Minibinder variants against a MarR family transcriptional regulator

Target, a MarR family DNA-binding transcriptional regulator from Actinomycetes (possibly one domain of it): MSGRRQIGDADYTRLLTVRTALRQFERWSAAQATGHGLTASQHQLMLAIRGHPGDHGPTISEAAEYLLIRQHSAVELADRSEAAGLIIRTKDSNDHRAVRLQLSAQGARTLEALTSAHLEEIDRLIPLFESMIDTLTIP

Starting minibinder, 83 residues: SDSPQTFEFFVLLFDKTIANGGDPDILEKFFRFLKILRRHGGISDREFESIKIQLYSHAERIGDPELSRRTLEIMREVFNAPD

The two are predicted to dock like this:
């Protein structure tokens, strides 16, 4: 017999703790990007490009989907990122009207440094989140 | 509101779990945790869908094919189950 665990006052405090930790991580992450001369949006675009599955980069439309932004905002972000030397645009070999995004060598190095810093911060946060996961998922 | 840093956090946490061996019980708990956060407003429906898309992409790229297959199976079981 399986019953759903009831959510009580302590659980709402835990949910608040999770949301607060997420907000703090967001602020910290934005500061890391700024420290490398990037906006937070540029960092997120570079992650979307690197994380896209397959041997090619995403289209601008796919990047907009990953970033939860409008198409024209993704175009503007790509323009600024290319001007900063972080990404390059390429034409899809199978569809010459499709533009795909790739990291430049500089962009890849910058992203690796940021990713390393983020993984270290995740190591710091893991005990908090492991505790919250265990408590919220099992009675 | 929706934040790209929110999905970055959960994707990195997933990648760390995989790097530590990808224990199936830990992975299942992690995926159920995301559903609980969505259900109770800890993350939005749109954030949840974006996180899920990224997690599938990362699971497909796991270098160990057996771990990739097992992880994808757990994801499908948890995310397709009713709340």

The site was mostly helical, with a hydrophobic surface formed by target L15, V18, L22, F25, I122, F129, I133 and their neighbours, among charged residues such as R19, E26, D123 and D134. Binder helices 1 and 2 made most of the contacts, while helix 3 reached target Y66 and L68. All structures and outcomes here were computed by predicting each complex and scoring its interface, and none was measured.

Each variant was compared with the parent sequence, meaning the best design up to that point. Replacements always refer to binder residues.

1. G41L placed a leucine at a loop position that had no stable contact with the target. Predicted binding was weaker. The complex could not be modelled with confidence, so no contacts were available to explain the loss.

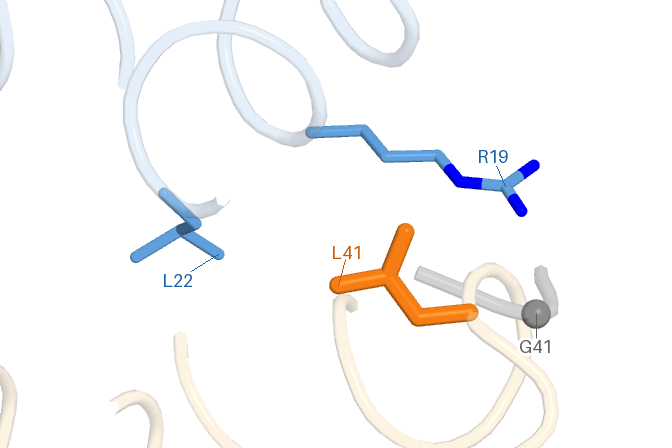
G41L near target R19 and L22, with the old residue in gray, the new one in orange and target residues in blue. Throughout, dashed lines are the polar contacts of just the one model drawn; a bond that most other predictions lack is treated as absent in the text.

2. D2V/F9Y changed a loop aspartate with no lasting target contact and a helix 1 phenylalanine nestled among target L22, F25, I122, L125 and F129. Predicted affinity fell sharply, and no reliable binding arrangement emerged. Burying a tyrosine hydroxyl among nonpolar side chains is a plausible cause, although a contribution from D2V could not be excluded.

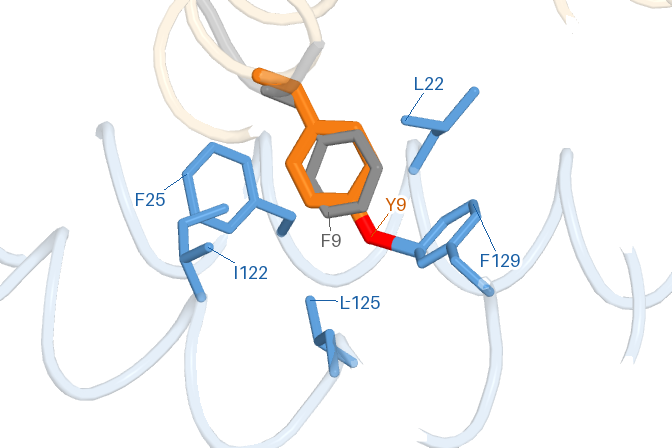
F9Y with target L22, F25, I122, L125 and F129.

3. In Q5K/I36L, the original glutamine in helix 1 lay against target E26, and the isoleucine in helix 2 against target T137. The variant was inferior by the score. Its placement was uncertain, leaving no evidence that the lysine paired with target E26 and no way to divide the loss between the replacements.

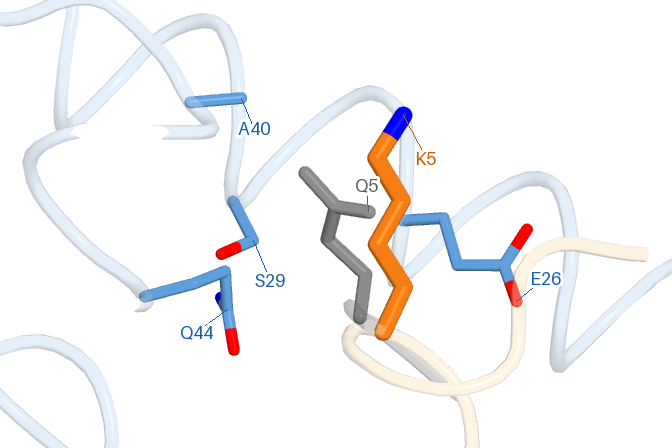
Q5K beside target E26, S29, A40 and Q44.

4. F10L/L37V reduced the size of two hydrophobic side chains, one in helix 1 touching target L22 and one in helix 2 touching target V18. Predicted binding weakened, and the modelled complex was unreliable. The smaller residues may have left the hydrophobic surface less well covered, but neither was tested alone.

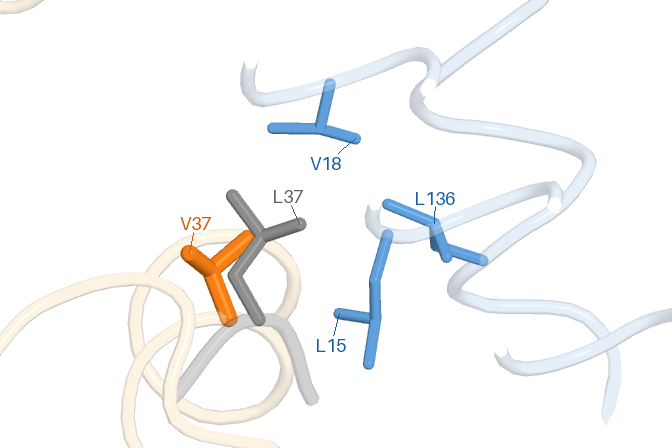
L37V with target L15, V18 and L136.

5. Q5E put an acid in place of the helix 1 amide that rested on target E26. Predicted affinity was about the same, and the parent sequence was retained. Binder E5 touched target E26 and Q44. Elsewhere, binder L13 gained contact with target F129, while binder E8 lost its hydrogen bond to target S29. Glutamate's similar shape may have preserved the fit despite the neighbouring negative charge.

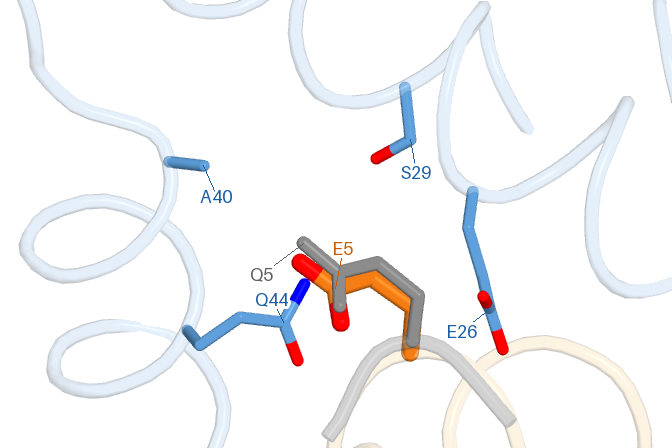
Q5E beside target E26, S29, A40 and Q44.

6. T6E/H40F replaced a helix 1 threonine hydrogen-bonded to target E26 and a helix 2 histidine lying against target I7 and L15. By the score, the pair was inferior, and it gave no dependable model of the complex. Exchanging a hydrogen-bond donor for a negative charge beside target E26 could have been costly, though the effect of H40F was not separated.

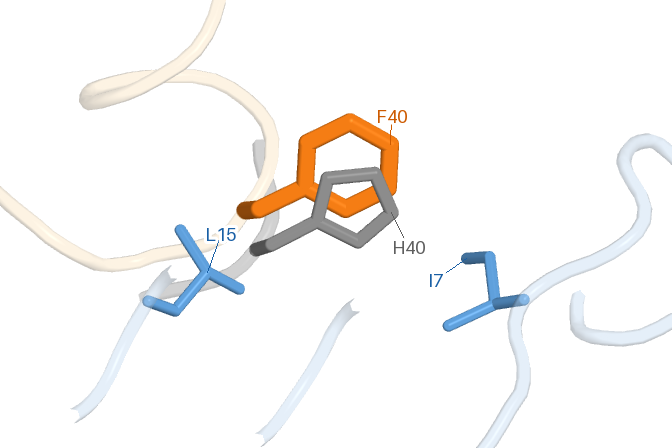
H40F with target I7 and L15.

7. F10M/Q54Y altered the helix 1 ring that touched target L22 and the helix 3 glutamine that touched target Y66. Predicted affinity fell. With the binder's position unresolved, the cause remained open. Both variants that removed binder F10 lost ground, which hinted at a role for its ring, but each carried a second replacement.

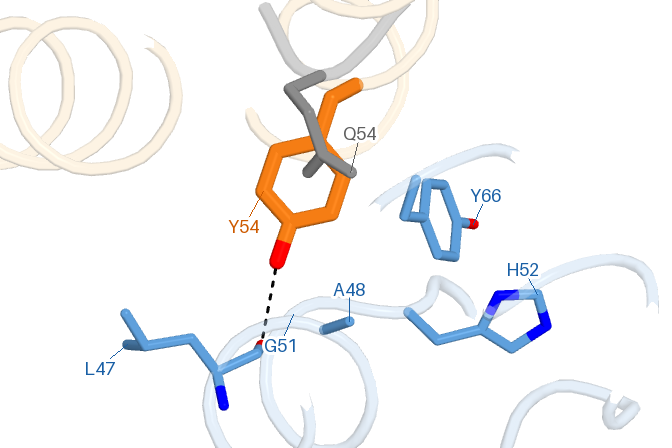
Q54Y near target L47, A48, G51, H52 and Y66.

8. G41E/S50V changed the loop glycine, which had no regular target partner, and a helix 3 serine resting against target L68. The variant was roughly level by the score and was not carried forward. Binder E41 found no stable partner either, and V50 only grazed target L68. The backbone of binder G42 gained a hydrogen bond to target R19, and binder L13 met target F129. These gains may have been offset as binder E8 lost its hydrogen bond to target S29 and binder Q54 its contact with target Y66.

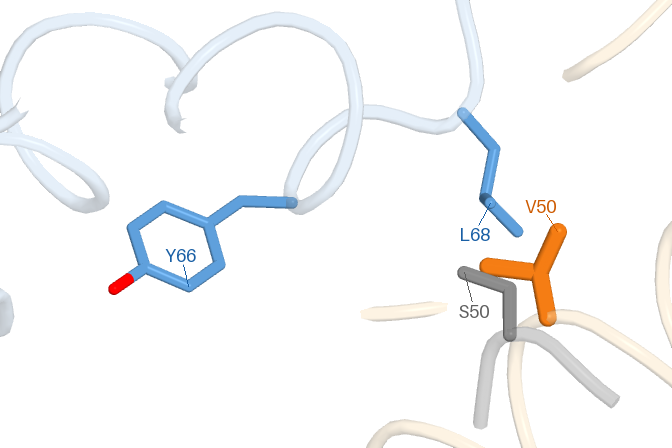
S50V with target Y66 and L68.

9. G41F put an aromatic ring in place of the same unengaged loop glycine. Binding was predicted to be weaker, with no trustworthy placement on the target. Since glutamate had been tolerated here alongside S50V, the difficulty may have been large hydrophobic side chains rather than the loss of glycine itself.

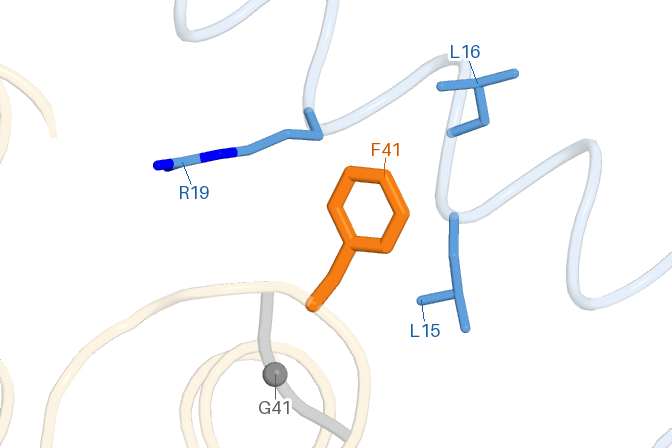
G41F near target L15, L16 and R19.

10. G42V added a small branched side chain at the next loop position, where glycine had only brushed target R19. Predicted affinity rose greatly, and this variant became the parent sequence. The valine settled against target L15 and R19. Binder I36 and H40 both reached target I138, H40 hydrogen-bonded to the backbone of target P139, and binder R39 no longer sat near the like charge of target R4. The valine probably filled space beside the target leucine and the nonpolar stem of R19 that glycine had left open.

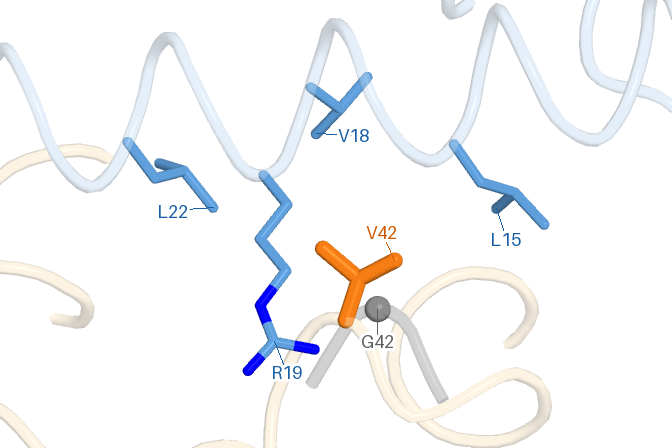
G42V with target L15, V18, R19 and L22.

11. I36T/E60L replaced the helix 2 isoleucine, which now contacted target L136, T137 and I138, and a helix 3 glutamate with no consistent target contact. The result was far inferior by the score. Threonine made only marginal contact with target L136 and T137, and the new leucine did not engage the target. Binder R32 and F33 gained contact with target T137, but binder F9 lost target L125, binder H40 lost target I138, and binder R39 again approached target R4. A smaller, more polar residue at position 36 likely loosened the packing, although E60L may also have mattered.

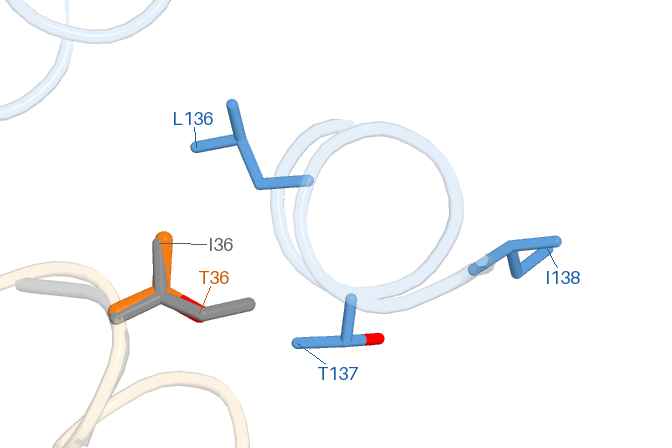
I36T beside target L136, T137 and I138.

12. I36L/I53V changed that same isoleucine, set against target L136 through I138, and shortened a helix 3 isoleucine touching target Y66. Predicted binding was much weaker. Binder L36 kept only target L136, V53 scarcely reached target Y66, and binder H40 lost its contacts with target I138 and P139. Both replacements were hydrophobic, so shape and reach seemed to matter at one or both positions.

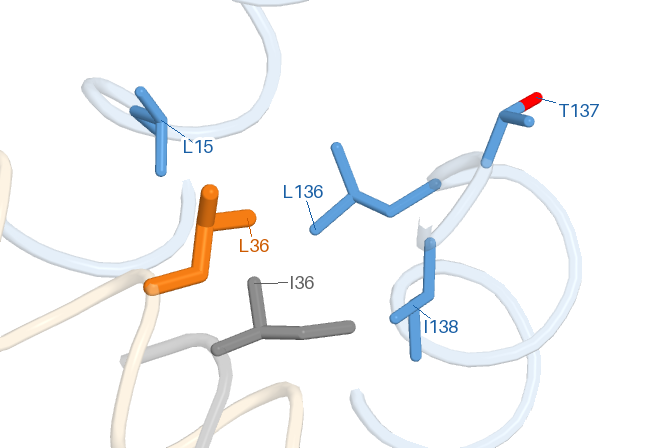
I36L with target L15, L136, T137 and I138.

13. L13V shortened a helix 1 leucine that was in only light contact with target I122, I126 and F129. A large fall in predicted affinity followed. The valine sat against target I122, and the contacts did not account for so large a loss. Its shorter reach or lower helix propensity may have contributed.

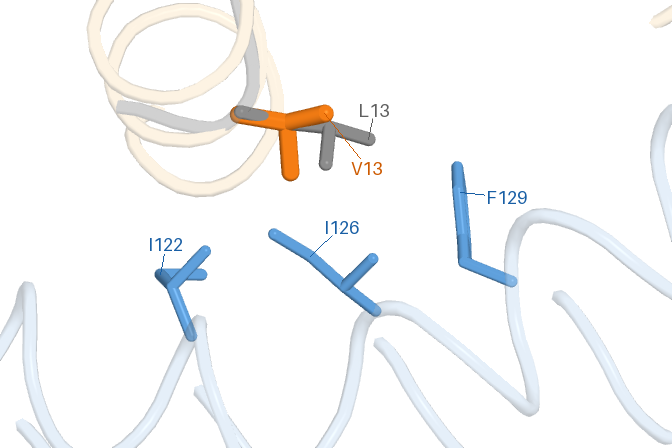
L13V with target I122, I126 and F129.

14. T17F introduced a large aromatic residue in helix 1, where threonine had made no sustained target contact. The variant was superior by the score and became the parent sequence, carrying G42V with it. The ring lay against target E130 and I133, and binder Q5 gained contact with target F25. The added nonpolar packing apparently outweighed several losses: binder I36 drew away from target L136 and I138, binder S3 lost packing against target E26, and binder R39 came close to target R4.

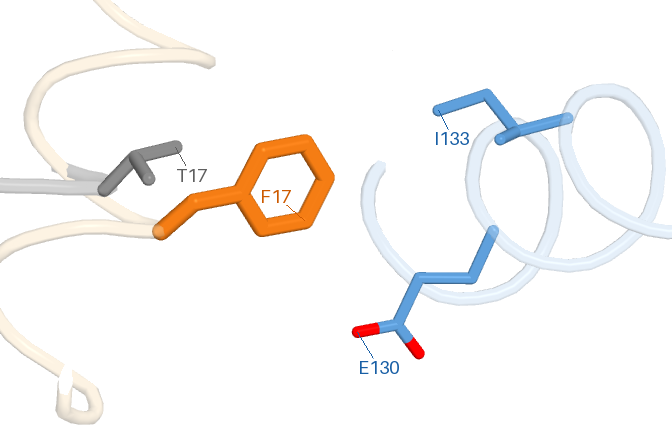
T17F beside target E130 and I133.

15. K29R exchanged one basic residue for another in helix 2, where lysine formed a salt bridge with target D134. Predicted binding was essentially unchanged, so the lysine stayed. Arginine preserved the salt bridge and touched target T137, while binder Q5 lost contact with target F25. Either positive side chain seemed to serve.

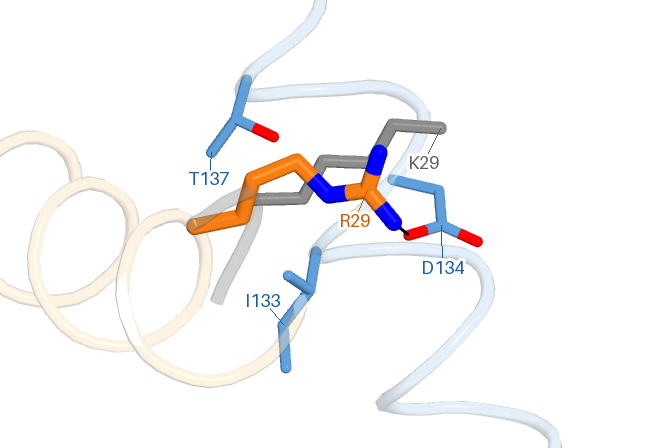
K29R with target I133, D134 and T137.

16. F7V/I26F removed a ring from helix 1 and added one to helix 2, at positions that both lacked persistent target contacts. Predicted binding was far stronger, and both replacements were kept. Binder F26 joined F17 against target E130 and I133, whereas V7 merely skimmed target L68. Binder K16 reached target L119, binder F30 met target I133, and binder R46 hydrogen-bonded to the backbone of target L68, although binder L12 lost target H118. An aromatic cluster around target I133 was a plausible source of the gain, but neither replacement was tested alone.

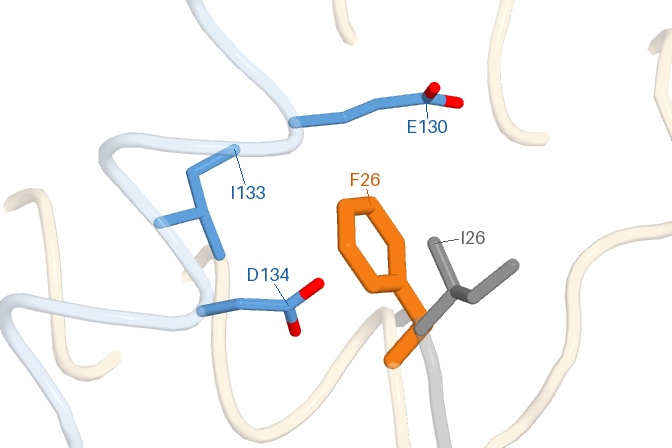
I26F with target E130, I133 and D134.

The best design overall carried F7V/T17F/I26F/G42V. It was far superior to the start by the score, and its interface was predicted with confidence.

Final sequence: SDSPQTVEFFVLLFDKFIANGGDPDFLEKFFRFLKILRRHGVISDREFESIKIQLYSHAERIGDPELSRRTLEIMREVFNAPD

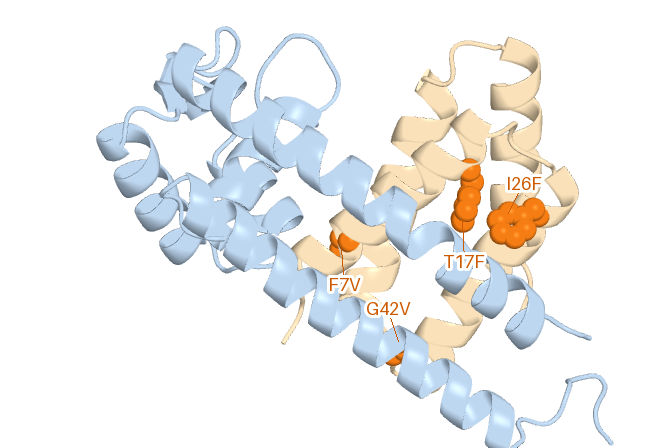
The whole final complex, with the target in pale blue, the binder in pale orange and the side chains that differ from the start as orange spheres.

For this target, the predictions favored broad, well-fitted coverage of the hydrophobic helical surface. At the centre, binder F9 lay among target L22, F25, I122, L125 and F129, and binder F33 among target V18, F129, M132, I133 and L136, supported by binder F10, L13 and L37. The clearest gains came from a small branched hydrophobe at binder position 42, against target L15 and R19, and an aromatic ring at position 17, against target E130 and I133. A second ring at position 26 was favored in combination with valine at position 7.

Around this core, the favored designs kept hydrogen bonds from binder S3 and T6 to target E26, and positive side chains at binder positions 16 and 29 opposite target D123 and D134. The predictions argued against valine at binder position 13 and large hydrophobes at position 41. On the less certain evidence of paired replacements, they also favored keeping binder I36, F10 and L37, and avoiding a hydroxyl on the ring at position 9 or an acid at position 6.